Side-chain replacements in a nanobody designed against a Chlorobiales ferredoxin

Target, ferredoxin from Chlorobiales: MRFSHHLFTCTNTATCAQYGSEEIQQYLKARLKELKLHREIRANKSGCLDACGFSPVTVIYPEGIWYRITTVEEAEEILRQHILGGKPVERLMVRDLNPHYNFSKEHTTSASGS

Starting nanobody, numbered sequentially along the chain: QVQLVESGGGLVQPRGSLRLSCAASGFTFPIYYFSWYRQAPGKEREMVSTIFPNLGIINYSDSVKGRFTISRDNAKNTVYLHMNSLKPEDTAVYYCNALDLYIDPWGQGTQVTVSS

Structure prediction before any mutation:
């Protein structure tokens, strides 16, 4: 296997680029280079990932986990917790794009506020 | 109140060896990696070595590759830098870091001096 993780950030001009996805991809690429991980972990731009309703999207392999990342703080959290720590950041995952992921049930609110 | 305490520096002759230690305490969250940095007088701080335990990856700067070895003792929550074949250009204050450069505190460091 060439990379331990491979990130694809959609920069399709019609959907994802207008939400700042290029800045997110550039941030991840720069951070991986700063950590000297860029030969082991790849962050690529991509065209359409057939996820237009959830823009901006990033998918991470080998797990196939789909995120919506809108700030560099979110990108850093995913880098640290998921990539470096092996634990996906569930709150940033796009649930409809991760139908086979077993989401934690302990954080589901059961409070009846109504 | 995160603390990273470096120790093990000293004066050594060229081609000598030293072992630096970095003891971590006060962490309430996972530590995802450990780095050694160094700063010589009048120069910018530079990365020496980083270990990523969950990835099984160790990186070295080109200037120290083959001479320095980073290792971790999980029982002591301590990271080591084993320095061999020391050169005068390795003279610097060495710092340990376990967090992102943007938000990580730096300790006092430990001075390594390689005589000429």
């Amino acid at each position: 296997m060439r990379f331990s993780h491979h990130l694809f950030t959609c920069t399709n001009t019609a959907t994802c680029a207008q939400y700042g996805s290029e800045e997110i991809q550039q941030y991840l690429k720069a951070r991986l280079k700063e950590l000297k991980l860029h030969r082991e972990i790849r962050a690529n731009k991509s065209g359409c990932l057939d996820a237009c309703g959830f823009s901006p999207v990033t998918v991470i392999y080998p797990e196939g986990i789909w995120y919506r990342i809108t700030t560099v703080e979110e990108a850093e959290e995913i880098l640290r917790q998921h990539i470096l720590g092996g634990k996906p950041v569930e709150r940033l995952m796009v649930r409809d794009l991760n139908p086979h992921y077993n989401f934690s049930k302990e954080h589901t609110t059961s409070a009846s506020g109504s | 109140q995160v603390q990273l305490v470096e120790s093990g520096g000293g004066l050594v002759q060229p081609r000598g060896s030293l072992r630096l230690s970095c003891a971590a305490s006060g962490f309430t969250f996972p530590i995802y990696y450990f780095s050694w940095y160094r700063q010589a007088p009048g120069k910018e701080r530079e990365m020496v070595s980083t270990i990523f335990p969950n990835l099984g990856i160790i990186n070295y700067s080109d200037s120290v590759k083959g001479r320095f070895t980073i290792s971790r003792d999980n029982a002591k929550n301590t990271v080591y830098l084993h320095m061999n074949s020391l050169k005068p250009e390795d003279t610097a204050v060495y710092y340990c870091n376990a967090l992102d450069l943007y938000i990580d505190p730096w300790g006092q460091g430990t001075q390594v001096t390689v005589s000429s």

All structures and effects described here come from computation, and none has been measured.

The first mutant combines Y33->F in CDR1 with F52->R in CDR2, and it underperforms the starting design in silico. Originally, Y33 rests against target L35 and L84, and F52 against target L37 and L84. The mutant cannot be placed reliably on the target. A charged arginine among leucines is a plausible cause, although the lost tyrosine hydroxyl may also matter. The starting design remains the reference, the best design so far, on which each mutant is built.

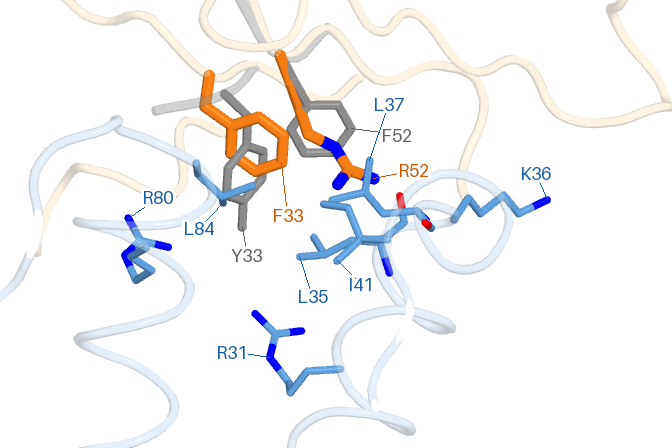
Y33->F and F52->R overlaid on the earlier pose near target L35, L37 and L84, with old side chains gray, new ones orange and target residues blue. Dashes in these pictures mark polar contacts in a single prediction; the description keeps to bonds found in a majority of the models.

With Y32->F in CDR1 and D100->M and Y102->Q in CDR3, predicted binding is improved. F32 keeps the tyrosine's contacts with target R80, Q81, L84 and G85. D100 had a salt bridge to target R31 but lay near the like-charged E76; M100 has neither interaction and hydrogen-bonds to R80 through its backbone. Q102 only grazes R80, where Y102 had no consistent partner. Elsewhere, binder L99 now lies against R80 and D104 forms a salt bridge with it, while Y33 loses target L84 and N59 loses its packing against target K36. Fuller engagement of R80 may explain the gain, but no single replacement can be credited. All three enter the reference.

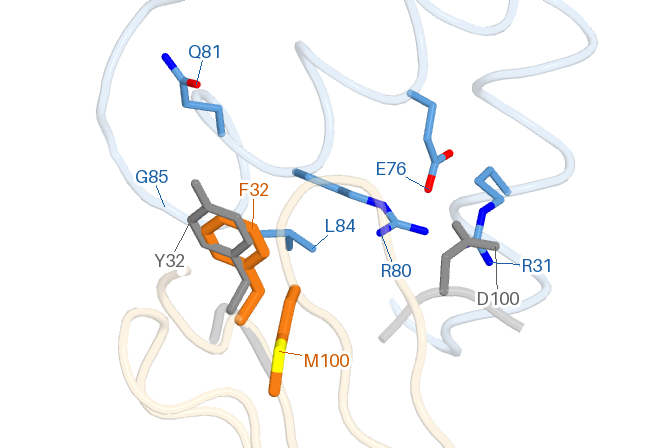
Y32->F and D100->M with target R31, E76, R80, Q81, L84 and G85.

L55->K in CDR2 sharply lowers predicted affinity and is discarded. L55 makes only light contact with target L37, I41, I83 and L84, yet the lysine mutant has no dependable binding mode. These neighbors are all hydrophobic and probably offer nothing to compensate a charge.

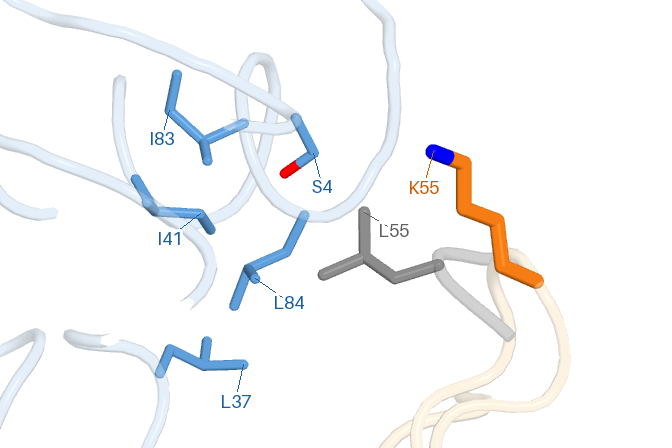
L55->K overlaid on the earlier pose near target L37, I41, I83 and L84.

The next mutant, N54->I in CDR2, is predicted to impair binding severely. N54 hydrogen-bonds to the backbone of target L84, and with isoleucine the complex becomes uncertain. The branched side chain may fit poorly here, supplying no packing to make up for the lost bond. The reference keeps N54.

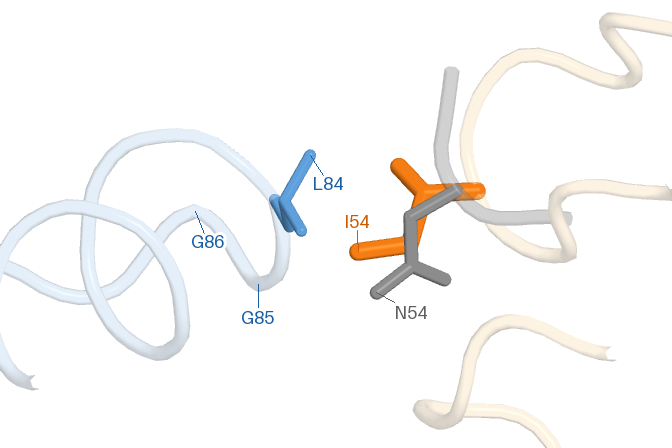
N54->I overlaid on the earlier pose beside target L84, G85 and G86.

Combining F32->D, L55->I and M100->D gives a large predicted loss, and none is kept. No trustworthy pose emerges to show the new contacts. Aspartate at 32 puts a charge where a ring covered target L84 and G85, a likely liability. However, the reshaped side chain at 55 and the return of an acid at 100 could also contribute.

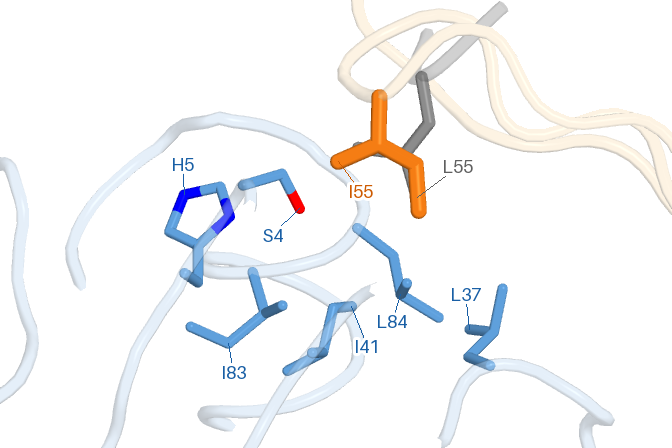
L55->I among target L37, I41, I83 and L84.

The CDR2 double mutant F52->Y, N54->F outperforms the reference in silico. Y52 still lies on target L37 and L84, and trades packing against L35 for a hydrogen bond to its backbone. F54 gives up the asparagine's hydrogen bond and spreads over target L84, G85 and G86, at the end of a helix. Glycines leave the backbone exposed, which may suit a flat ring better than isoleucine. The two effects are not separated, and both replacements are carried forward.

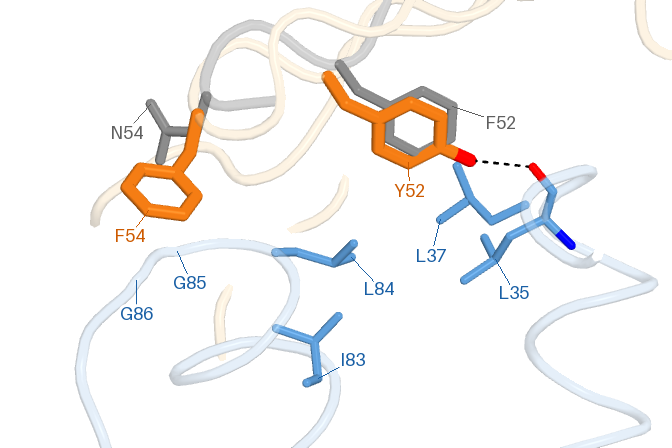
F52->Y and N54->F with target L35, L37, L84, G85 and G86.

Predicted affinity falls steeply with N59->R in CDR2 and D104->A in CDR3. The pair removes the asparagine that hydrogen-bonds to the backbone of target K36 and the aspartate that pairs with target R80, and the binder's position is no longer well defined. Arginine near K36 may also add repulsion. Either change could be responsible, and both are dropped.

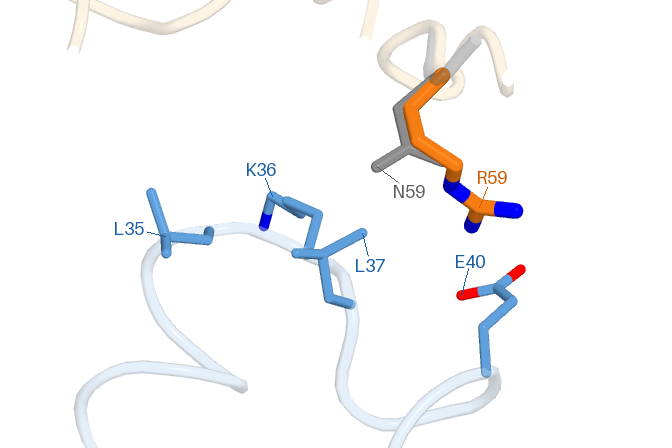
N59->R overlaid on the earlier pose near target L35, K36, L37 and E40.

Y52->W with L99->Y greatly reduces predicted binding, so the reference stands. Y52 had its hydrogen bond to target L35, and L99 rested on target R80; the mutant yields no convincing complex. Both new side chains are bulkier, suggesting crowding at one or both sites, and tryptophan lacks the hydroxyl of Y52.

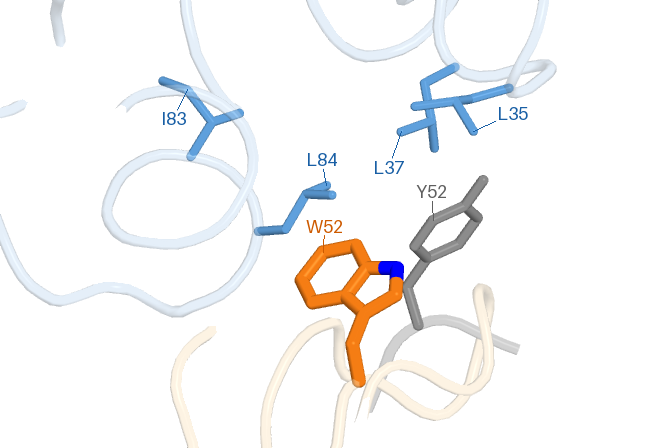
Y52->W beside target L35, L37, I83 and L84.

On its own, L99->M in CDR3 brings a predicted gain. Leucine contacts only target R80, whereas methionine also reaches L35 and L84. Its unbranched, flexible chain apparently extends to the hydrophobic surface formed by these helical residues without the bulk of a ring. M99 joins the reference.

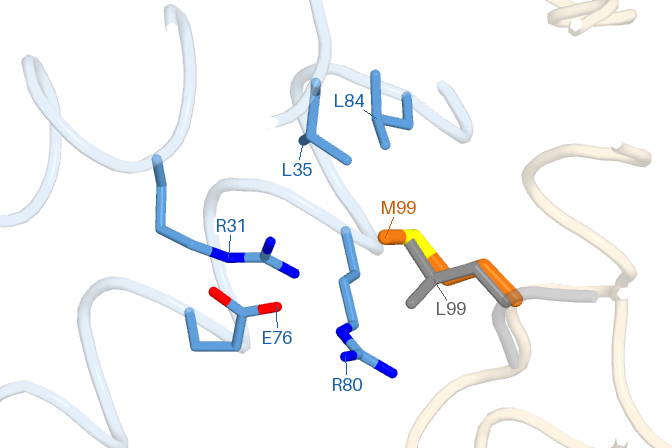
L99->M with target R31, L35, E76, R80 and L84.

Predicted affinity rises when F32->L and Y33->A are made together in CDR1. L32 keeps target R80 and L84 but no longer reaches Q81 or G85. A33 has no lasting contact, whereas Y33 touched target L35, and binder L101 now settles against Q81. The contacts alone do not explain the gain, though smaller side chains may let the loops seat better. This mutant becomes the reference.

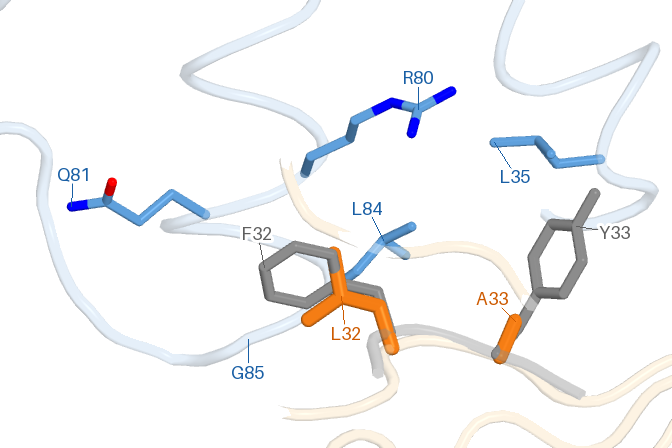
F32->L and Y33->A with target L35, R80, Q81, L84 and G85.

The mutant carrying L32->Y and F54->N, both starting residues, underperforms by a wide margin in silico and is set aside. It gives up the leucine on target R80 and L84 and the ring over L84, G85 and G86, and its placement is unreliable. Residues tolerated at the start seem not to suit the altered surroundings, at least as a pair.

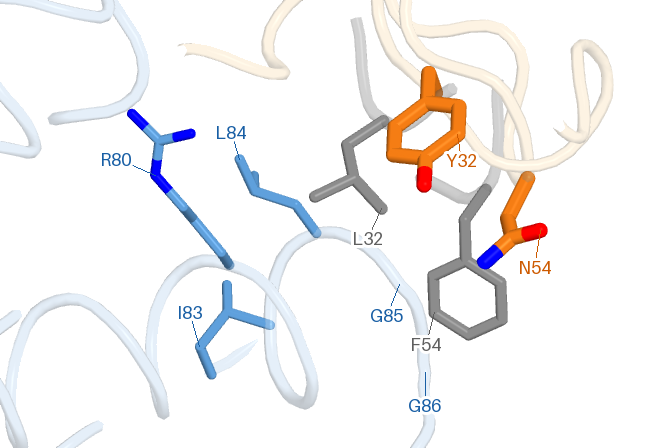
L32->Y and F54->N overlaid on the earlier pose near target R80, L84, G85 and G86.

D104->Q alone causes a large predicted loss. Glutamine still hydrogen-bonds to target R80, but being neutral it cannot form the aspartate's salt bridge. This suggests that the negative charge itself matters, and D104 is retained.

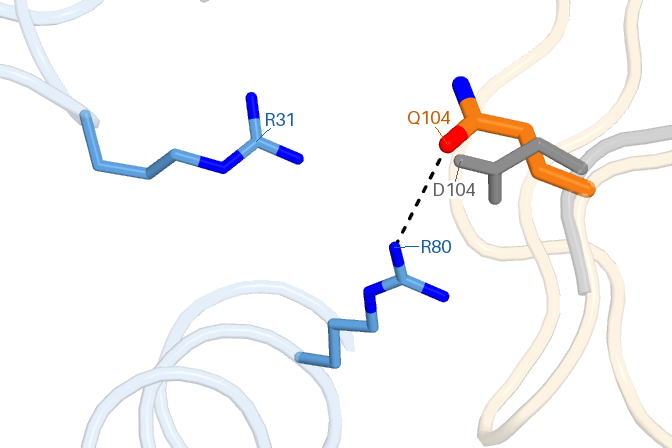
D104->Q with target R31 and R80.

With L101->I and D104->P in CDR3, predicted binding is again much reduced. I101 contacts target Q81 as leucine did, while P104 has no persistent target partner. Loss of the salt bridge to R80 is the likelier cause, given the preceding mutant, although proline may also distort the loop. Neither replacement is adopted.

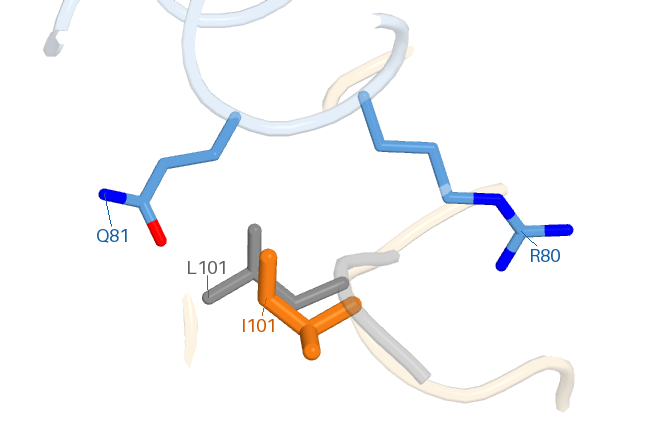
L101->I beside target R80 and Q81.

Pairing F54->N with M100->D is predicted to impair binding, and the reference is unchanged. N54 regains its hydrogen bond to the backbone of target L84 and touches G85, but covers less than the ring did. D100 preserves the backbone hydrogen bond to target R80 without recovering the salt bridge to R31. Reduced packing or an unpaired charge could account for the loss. Because N54 permits a defined complex here, Y32 probably contributed to the larger loss seen when those two were combined.

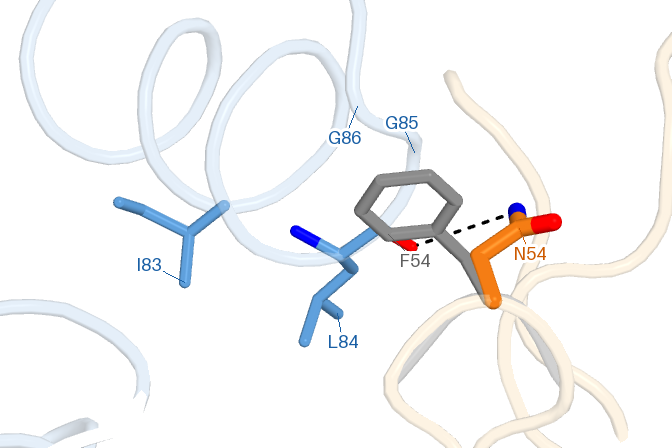
F54->N with target I83, L84, G85 and G86.

Predicted affinity drops markedly with L32->F alone, which is not kept. Leucine sits against target R80 and L84, but the phenylalanine mutant finds no reliable pose. F32 was accommodated while Y33 was present, so the preference at 32 appears to depend on its neighbor: next to A33, leucine is favored.

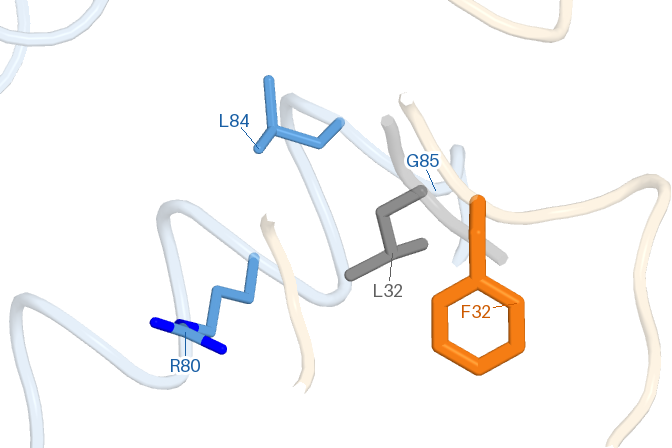
L32->F overlaid on the earlier pose near target R80, L84 and G85.

The triple mutant L32->D, Y52->M, M100->A shows a large predicted loss and is also rejected. It puts a charge beside target L84, removes the ring and hydroxyl facing target L37 and L35, and shortens residue 100. With the complex unresolved, these effects cannot be told apart.

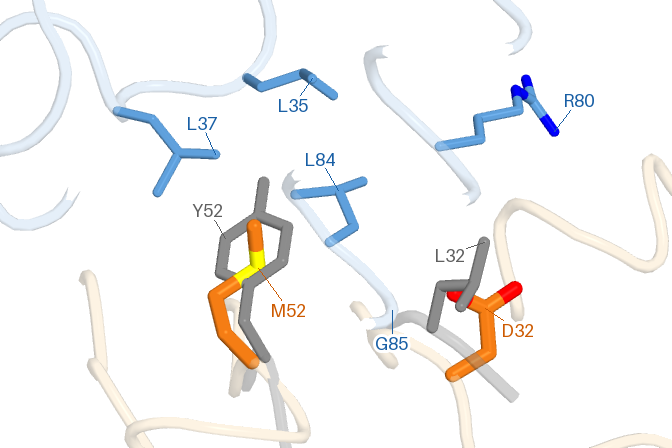
L32->D and Y52->M overlaid on the earlier pose near target L35, L37, R80, L84 and G85.

The best design overall is the reference established by F32->L and Y33->A. Relative to the start, it carries Y32->L, Y33->A, F52->Y, N54->F, L99->M, D100->M and Y102->Q. Its interface is modeled with confidence, and its predicted binding is greatly improved.

Final nanobody: QVQLVESGGGLVQPRGSLRLSCAASGFTFPILAFSWYRQAPGKEREMVSTIYPFLGIINYSDSVKGRFTISRDNAKNTVYLHMNSLKPEDTAVYYCNAMMLQIDPWGQGTQVTVSS

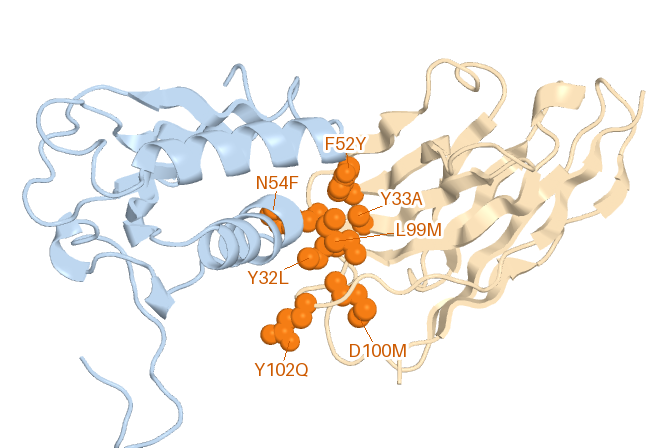
The final complex, with the target pale blue, the binder pale orange and side chains that differ from the start as orange spheres.

Against this target, the predictions favor nonpolar coverage of L35, L37 and L84 together with close engagement of R80. On the binder, that means leucine at 32 when alanine is at 33, tyrosine at 52 to bond with the target L35 backbone, phenylalanine at 54 over target L84 to G86, leucine at 55 and a flexible methionine at 99. Target R80 is best served by a negative charge at binder 104, accompanied by the backbone hydrogen bond from M100. Binder M47 and N59 at target K36, I57 at L37 and E40, and L101 at Q81 complete the interface, though none is varied alone.

The predictions disfavor lysine at binder 55, isoleucine at 54, phenylalanine at 32 beside A33, and loss of the charge at 104. Charged residues at 32 or 52, a return to aspartate at 100, arginine at 59 and larger rings at 52 or 99 also appear best avoided, although that evidence comes only from combined replacements.